Client: The target is bacterial CyaY, an iron-sulfur cluster assembly protein.

Target sequence: MDQHEFMQLADQCLARAAAWLEQLDPDEVDYLTGDGVLTMEFGDGSRFVLSRQSATSQIWLAASAAGLHYTYDAASRQWLDDKHGDQLFSRLNKLVADKLGHPVAQ

Starting nanobody, numbered sequentially along the chain: EVQLQESGGGLVQAGGSLRLSCAASGSISGINNMGWYRQAPGKQREVVAVIFSVGITAYVDSVKGRFTISRDNAKNTVYLQMNSLKPEDTAVYYCNVEFSDRDRPGEWGKGTLVTVSS

Folding the sequences together gives this model.
């Protein structure tokens, strides 16, 4: 994957995550977007970070000391975990729901 | 331009410790994260640990509890404390920097060799 294509897909991924977080209750999870970074902040002061990593053409999710990294799969058009093939947005939804203690919208 | 200078690699016995350093100099504004990656012979380069500008750290599972990444903002230097080293940790370790500006590509250091003998 060339660098231009990666950056375009990664920006779309971060925008999709932001759009999803906007649907949630801001009193439970707030978020801040920066250039190439999305930071989620929870009521207990803890944070998750979703960031592009051009060095490896990956999206990195830092959640509760877990480092999860995802590579874009052109065939499925999804960001997949390099170990288990789990989809980024499925994992992110579960991590946020676990942090909040209840299910959240998809 | 940013220059990355790694140091601290070497030969160590299994169970031992090493501390890697990576000093960033030059055009260092706008760093989003810095991190350590490694490449063993015949394998692809893999992420080891990353520290974000907001202070959050993340690790690959195989090094959790053994490796600690930290940063000295005054020196623009990141460290990787590697404890309880295993032969499987043998690799060239590369420092990397990512910038917030999407039009600015990240940079790599030249690497430092870590060899863990049994």
């Amino acid at each position: 994957m060339d660098q231009h294509e990666f950056m375009q897909l990664a920006d779309q991924c971060l925008a999709r995550a932001a759009a999803w977080l906007e649907q949630l209750d801001p009193d439970e999870v707030d978020y801040l977007t920066g250039d190439g970074v999305l930071t989620m902040e929870f009521g207990d002061g803890s944070r998750f970070v979703l960031s592009r990593q051009s060095a490896t053409s990956q999206i990195w999710l830092a959640a509760s000391a877990a480092g999860l990294h995802y590579t874009y799969d052109a065939a499925s058009r999804q960001w997949l975990d390099d170990k288990h093939g789990d989809q980024l947005f499925s994992r992110l939804n579960k991590l946020v729901a676990d942090k909040l203690g209840h299910p959240v919208a998809q | 331009e940013v220059q990355l200078q790694e140091s601290g690699g070497g030969l160590v016995q299994a169970g031992g410790s090493l501390r890697l350093s990576c000093a960033a100099s030059g055009s260092i504004s706008g760093i989003n994260n810095m991190g350590w990656y490694r490449q063993a012979p015949g394998k692809q380069r893999e992420v080891v640990a990353v520290i974000f500008s907001v202070g959050i750290t993340a690790y690959v599972d195989s090094v959790k509890g053994r490796f600690t990444i930290s940063r000295d903002n005054a020196k623009n230097t990141v460290y990787l404390q590697m404890n309880s080293l295993k032969p499987e940790d043998t690799a060239v370790y590369y420092c990397n920097v990512e910038f917030s500006d999407r039009d600015r590509p990240g940079e790599w250091g030249k690497g430092t060799l870590v060899t863990v003998s049994s």

Consultant: All structures and outcomes here come from prediction, with no binding measured.

Client: In the first trial, does mutating serine 100 to alanine and glycine 106 to proline, both in CDR3, raise, lower or preserve binding?

Consultant: It raises predicted binding, and the pair becomes the baseline. The starting nanobody has no reliable placement on the target. Now Ala100's backbone hydrogen-bonds to target Arg52, and Pro106 rests against target Ala55. Proline may stiffen the loop, but this trial cannot separate the two mutations.

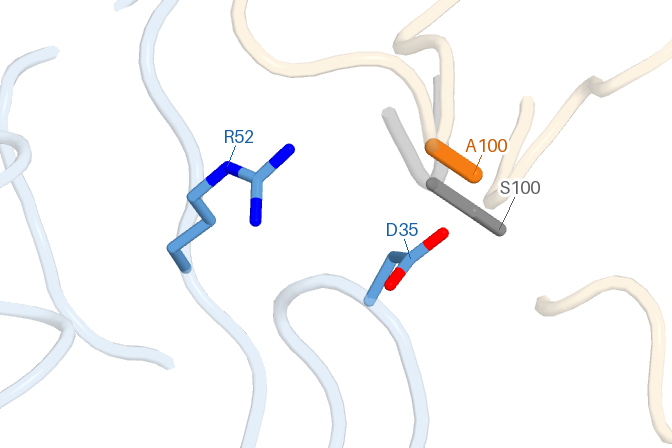
Serine 100 to alanine near target Asp35 and Arg52, with the old side chain gray, the new one orange and target residues blue. These views use one predicted model apiece and draw its polar contacts as dashes; the text goes by what most predictions agree on, which may be fewer bonds.

Client: Should I prioritize aspartate 101 to asparagine, also in CDR3?

Consultant: There is no particular reason to; predicted binding is about the same, so the baseline stays. Asp101 only grazes target Arg52, and Asn101 grazes Arg52 and Asp35. The negative charge seems to contribute little at this distance.

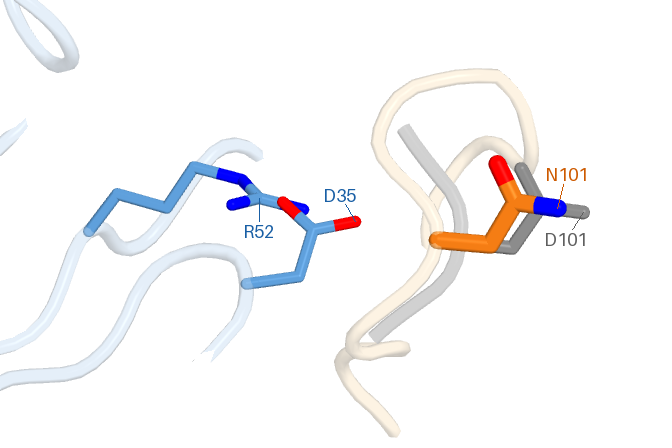
Aspartate 101 to asparagine, with target Asp35 and Arg52.

Client: Is the variant with valine 54 to isoleucine, in CDR2, a stronger binder?

Consultant: Yes, it is predicted to be stronger, and it becomes the baseline. Both residues hydrogen-bond through their backbone to target Arg47. The gains lie elsewhere: binder Val47 meets target His69, and binder Arg102's backbone bonds to target Asp35. The longer side chain may shift how the nanobody sits.

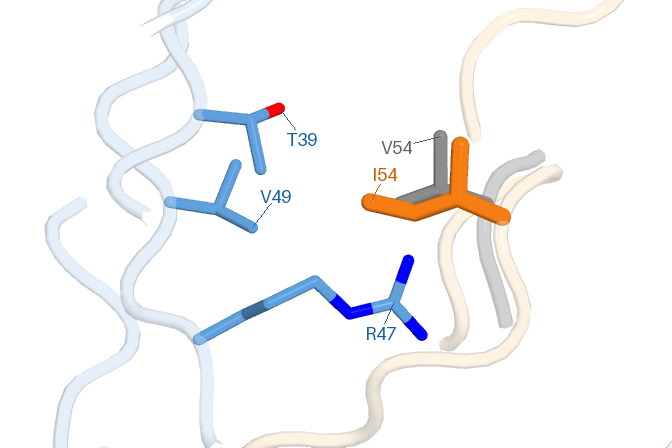
Valine 54 to isoleucine, with target Thr39, Arg47 and Val49.

Client: What does phenylalanine 52 to tyrosine, in CDR2, do to binding?

Consultant: It raises predicted binding, and we carry it forward. Phe52 lies against target Val49, Ser51 and Trp60. Tyr52 keeps the Val49 and Ser51 packing and adds a hydrogen bond to Ser51, plausibly through its hydroxyl, so it suits a partly polar patch.

Its neighbors adjust too. Binder Asn32 switches its hydrogen bond from target Ser51 to the Asp35 backbone, while binder Arg102 loses its bond to Asp35. Binder Tyr37 takes over from Tyr52 and Ala58 against target Trp60, and binder Ile54 reaches target Thr39.

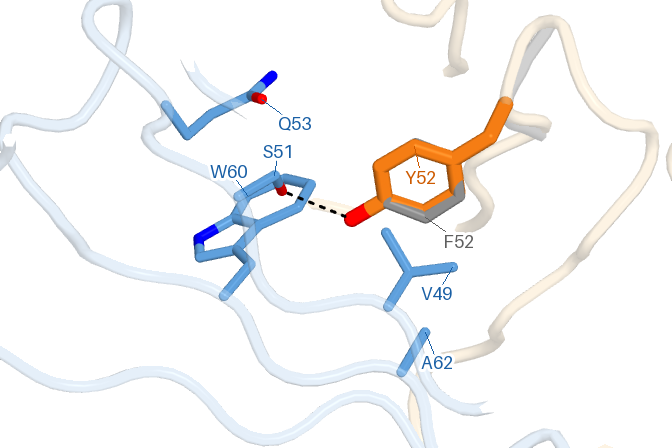
Phenylalanine 52 to tyrosine, with target Val49, Ser51, Gln53, Trp60 and Ala62.

Client: Is arginine 102 to serine, in CDR3, worth prioritizing?

Consultant: No, predicted binding falls sharply. Arg102 lies against Met7 and forms a salt bridge with Asp11, both on a target helix. With serine, no dependable complex emerges. Short and uncharged, it presumably cannot replace that anchor.

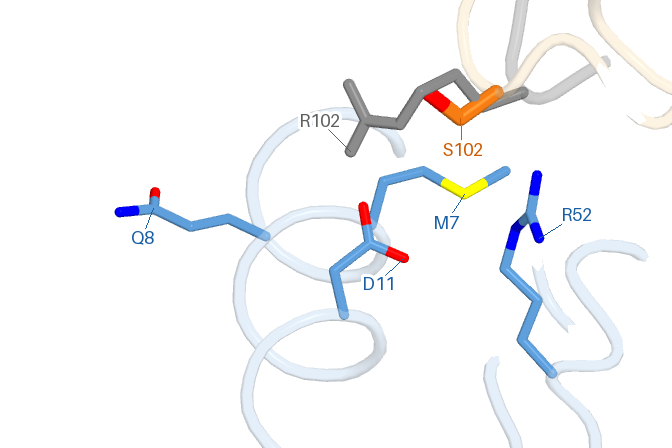
Arginine 102 to serine, with target Met7, Gln8, Asp11 and Arg52.

Client: Do asparagine 33 to phenylalanine, isoleucine 56 to valine and threonine 57 to isoleucine together make a stronger binder?

Consultant: No, it is predicted to bind about as well, and the baseline stands. In CDR1, Phe33 replaces a hydrogen bond to target Gln53 with packing. In CDR2, Val56 covers target Arg47 and Val49 as isoleucine does, and position 57 still just brushes target Ala65. Binder Lys64 gains a bond to the target's Ser64 backbone, while binder Pro106 leaves target Ser54. These exchanges may cancel out.

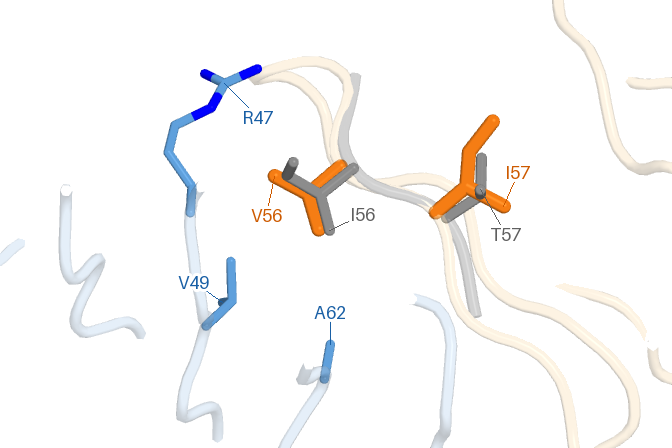
Isoleucine 56 to valine and threonine 57 to isoleucine, with target Arg47, Val49 and Ala62.

Client: Does pairing alanine 100 to serine with arginine 102 to serine raise, lower or preserve binding?

Consultant: It greatly lowers predicted binding. The placement becomes uncertain, leaving neither Ala100's backbone bond to target Arg52 nor Arg102's salt bridge to target Asp11. Removing the arginine alone does the same, so this says little about position 100.

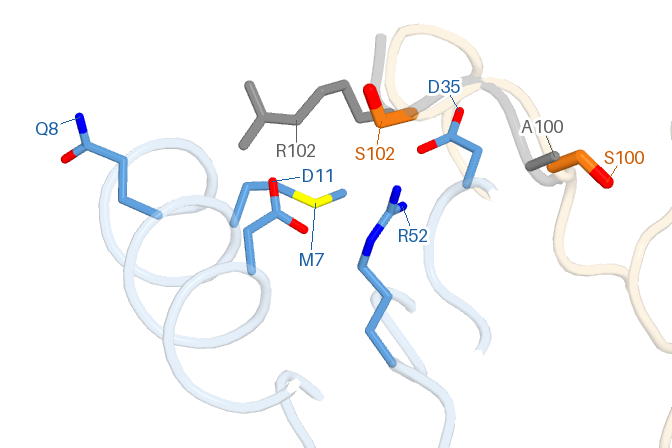
Arginine 102 to serine and alanine 100 to serine, with target Met7, Gln8, Asp11, Asp35 and Arg52.

Client: Should I prioritize alanine 100 to serine combined with proline 106 to serine?

Consultant: No, predicted binding falls. Ser100 keeps the backbone bond to target Arg52, but Ser106 only skims target Ser54 and Ala55, where proline fits closely. Binder Asn32 also loses its bond to target Asp35. The contacts point toward position 106, though either mutation could contribute.

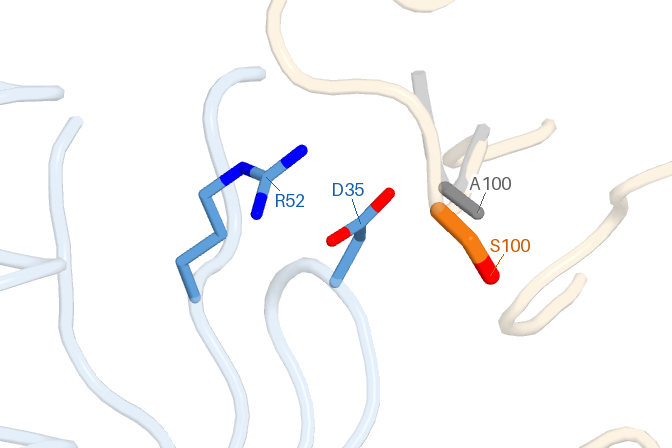
Alanine 100 to serine, with target Asp35 and Arg52.

Client: Is the variant with serine 29 to phenylalanine, asparagine 33 to phenylalanine and isoleucine 56 to valine stronger?

Consultant: Yes, it is predicted to be, and all three enter the baseline. Position 29, in CDR1, has no consistent target contact before or after. Phe33 again trades a hydrogen bond for packing on target Gln53, and Val56 keeps target Arg47 and Val49. Binder Tyr37 moves from target Trp60 to Gln53, while binder Tyr52 and Ala58 regain Trp60. A salt bridge from binder Asp61 to target Lys83 disappears.

The earlier trial with Phe33 and Val56 is neutral, but it has Ile57 and lacks Phe29. Phe29 might help by shaping its loop, though no trial isolates it.

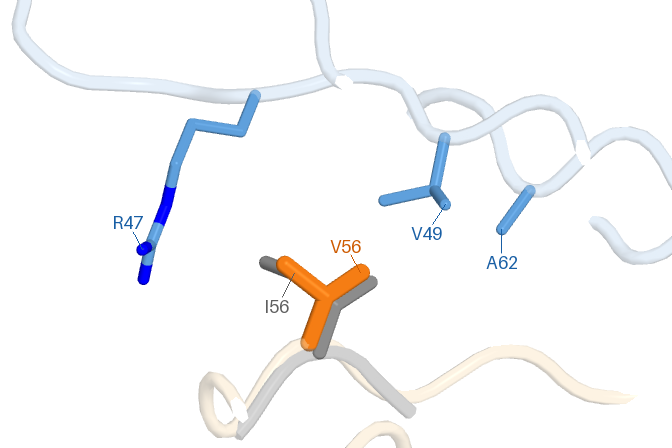
Isoleucine 56 to valine, with target Arg47, Val49 and Ala62.

Client: Which way does tyrosine 52 to tryptophan move binding?

Consultant: Far down, in the prediction. Trp52 keeps tyrosine's packing on target Val49, Ser51 and Trp60 and a hydrogen bond to Ser51, and it also reaches Ala62. The salt bridge from binder Asp61 to target Lys83 returns, but binder Tyr37 loses its packing on target Gln53, and binder Lys64 its bond to target Ser64. These contacts hardly explain so large a drop; the bigger ring may strain the fit.

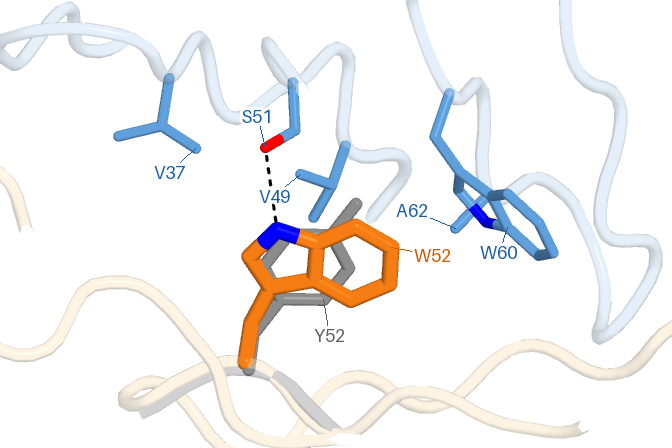
Tyrosine 52 to tryptophan, with target Val37, Val49, Ser51, Trp60 and Ala62.

Client: Would you prioritize valine 50 to aspartate, tyrosine 52 to leucine and glutamate 98 to serine together?

Consultant: No, predicted binding falls steeply, and no convincing arrangement remains. In the baseline, CDR2's Val50 and Tyr52 both lie against target Trp60. CDR3's Glu98 forms a salt bridge with target Arg52, packs against Gln53 and Ser54, and hydrogen-bonds to Ser54's side chain and backbone. A charge beside Trp60, a missing aromatic ring or a lost salt bridge could each be responsible.

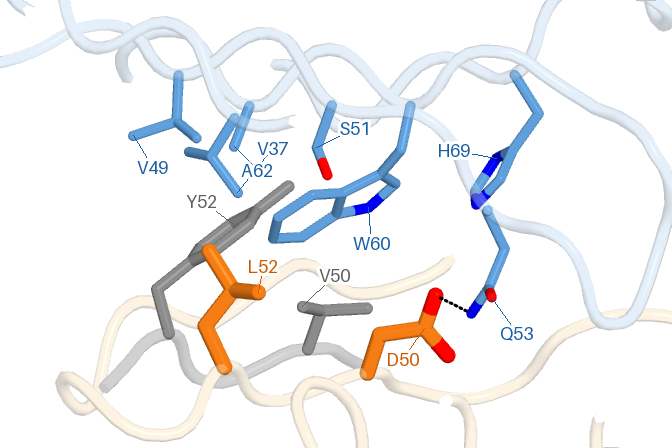
Tyrosine 52 to leucine and valine 50 to aspartate, with target Val37, Val49, Ser51, Gln53, Trp60, Ala62 and His69.

Client: Does tyrosine 52 to lysine give a stronger binder?

Consultant: No, a much weaker one is predicted, without a trustworthy placement. Lysine would put a flexible, charged chain where the tyrosine ring covers target Val49, Ser51 and Trp60. Taken with phenylalanine and tryptophan, this suggests the site prefers a single aromatic ring.

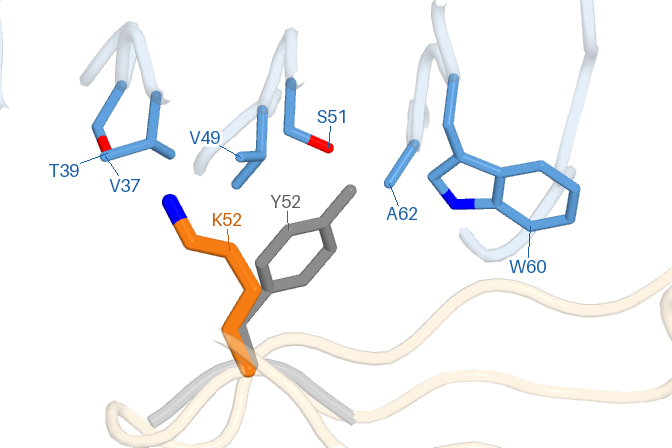
Tyrosine 52 to lysine, laid onto the earlier design's pose, with target Val37, Thr39, Val49, Ser51, Trp60 and Ala62.

Client: Does phenylalanine 99 to leucine, in CDR3, raise, lower or preserve binding?

Consultant: It roughly preserves predicted binding, so Phe99 stays. Either residue bonds to target Arg52 through its backbone, which probably explains the tolerance. Binder Val47, Asn96 and Glu98 gain packing on target Gln53, Ala55 and Arg52 respectively, while binder Pro106 slips off Ala55.

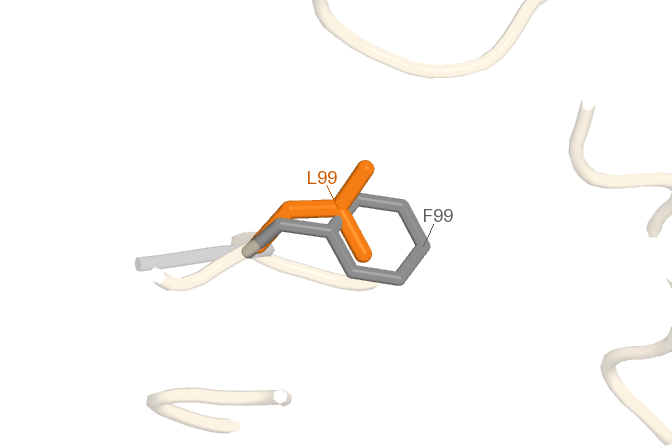
Phenylalanine 99 to leucine, with no target residue close enough to draw.

Client: Should proline 106 to glycine be a priority?

Consultant: No, predicted binding drops heavily. Proline sits against target Ala55, whereas glycine only grazes target Ser54, and binder Lys64 loses its bond to target Ser64. Glycine offers no side chain and probably loosens CDR3. This trial shows proline's value on its own.

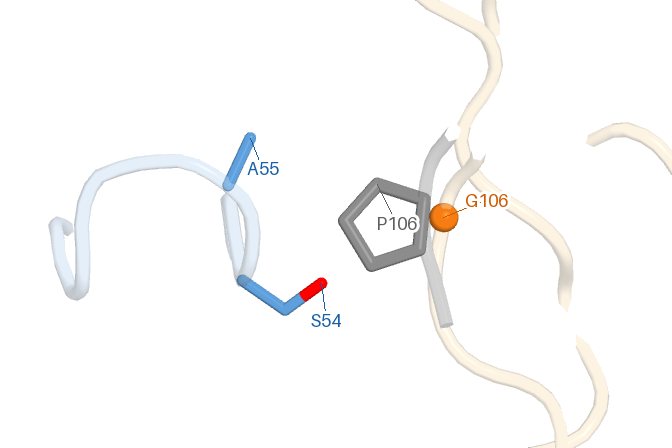
Proline 106 to glycine, with target Ser54 and Ala55.

Client: Is the variant with tyrosine 52 to leucine, glutamate 98 to aspartate and aspartate 101 to serine stronger?

Consultant: No, it is predicted to be far weaker, with no settled position on the target. Leucine lacks the ring and hydroxyl that tyrosine brings to target Ser51. Asp98 keeps the charge but may be too short to bridge target Arg52 and Ser54. Asp101's faint contact with Arg52 makes it the least likely cause, though none is isolated.

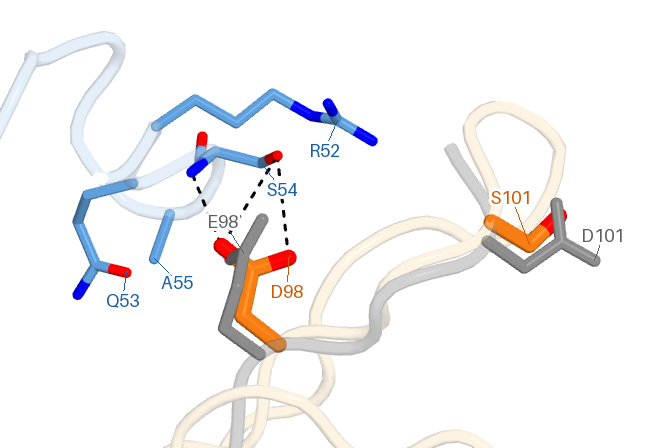
Glutamate 98 to aspartate and aspartate 101 to serine, with target Arg52, Gln53, Ser54 and Ala55.

Client: How does isoleucine 54 to proline affect binding?

Consultant: It lowers predicted binding severely, and the complex becomes uncertain. In this baseline Ile54 only lightly touches target Thr39, Arg47 and Val49, so lost packing seems insufficient. Proline restricts the backbone and lacks an amide hydrogen, which may distort the CDR2 turn.

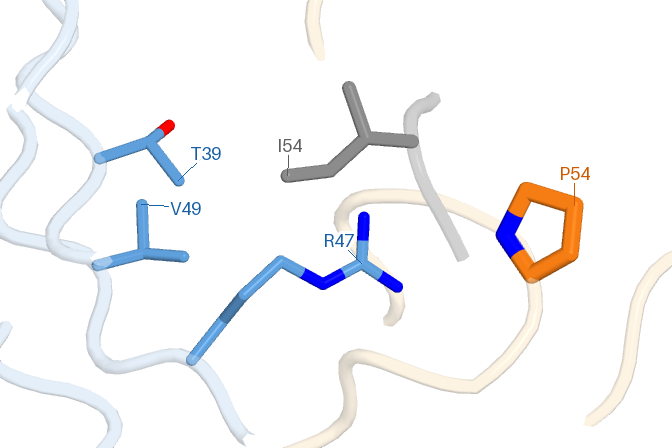
Isoleucine 54 to proline, laid onto the earlier design's pose, with target Thr39, Arg47 and Val49.

Client: Should I prioritize threonine 57 to arginine?

Consultant: Not particularly; predicted binding is essentially unchanged, and Thr57 stays. Both residues merely brush target Ala65, as isoleucine does here, so this side chain probably points away from the interface.

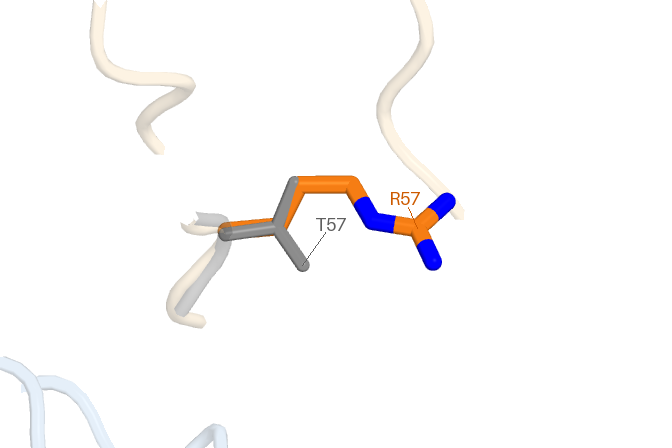
Threonine 57 to arginine, with no target residue close enough to draw.

Client: Do isoleucine 54 to leucine and proline 106 to serine make a stronger binder?

Consultant: No, a weaker one is predicted. Leu54 stays loosely near target Thr39 and Arg47 but leaves Val49. Ser106 gives up close packing on target Ala55, and binder Lys64 loses its bond to target Ser64. Every variant replacing Pro106 fares worse, which makes that mutation the likelier cause, although leucine is not tested alone.

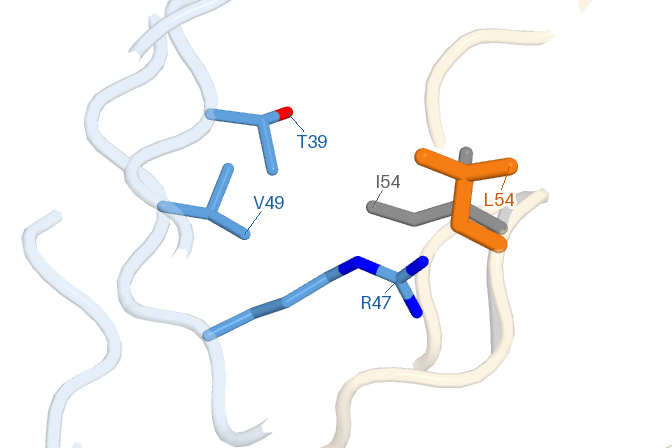
Isoleucine 54 to leucine, with target Thr39, Arg47 and Val49.

Client: Which design comes out best overall?

Consultant: The baseline from the ninth trial, carrying Phe29, Phe33, Tyr52, Ile54, Val56, Ala100 and Pro106. It is predicted to bind far better than the start, with a confidently modelled interface.

Final sequence: EVQLQESGGGLVQAGGSLRLSCAASGSIFGINFMGWYRQAPGKQREVVAVIYSIGVTAYVDSVKGRFTISRDNAKNTVYLQMNSLKPEDTAVYYCNVEFADRDRPPEWGKGTLVTVSS

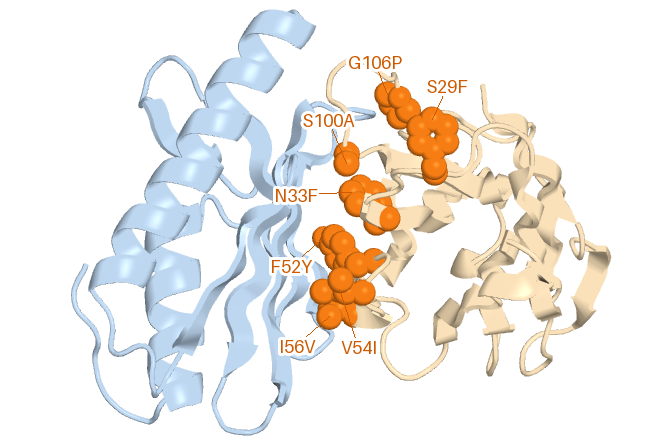
The final complex, with the target pale blue, the binder pale orange and side chains that differ from the start as orange spheres.

Client: What does this target want from a binder?

Consultant: The predictions favor covering the target's strand surface around Val49, Ser51 and Trp60. Binder Tyr52 does this with a ring that can also hydrogen-bond, supported by the small nonpolar Val47, Val50, Val56, Ala58 and Val60. Isoleucine is preferred over valine at binder position 54, and binder Phe33 and Tyr37 meet target Gln53.

In CDR3, they favor a long, positive Arg102 reaching target Asp11, and a rigid Pro106 against target Ala55. Binder Glu98 pairs with target Arg52 and looks worth keeping, though it is only changed alongside other positions. Binder positions 99 and 100 hold Arg52 through their backbones, and positions 57, 99 and 101 tolerate the replacements tried.

They disfavor tryptophan or lysine at binder position 52, proline at 54, serine at 102 and glycine at 106. Serine at 106, leucine at 52, aspartate at 50 and shorter side chains at 98 are also suspect, but only on evidence from combined mutations.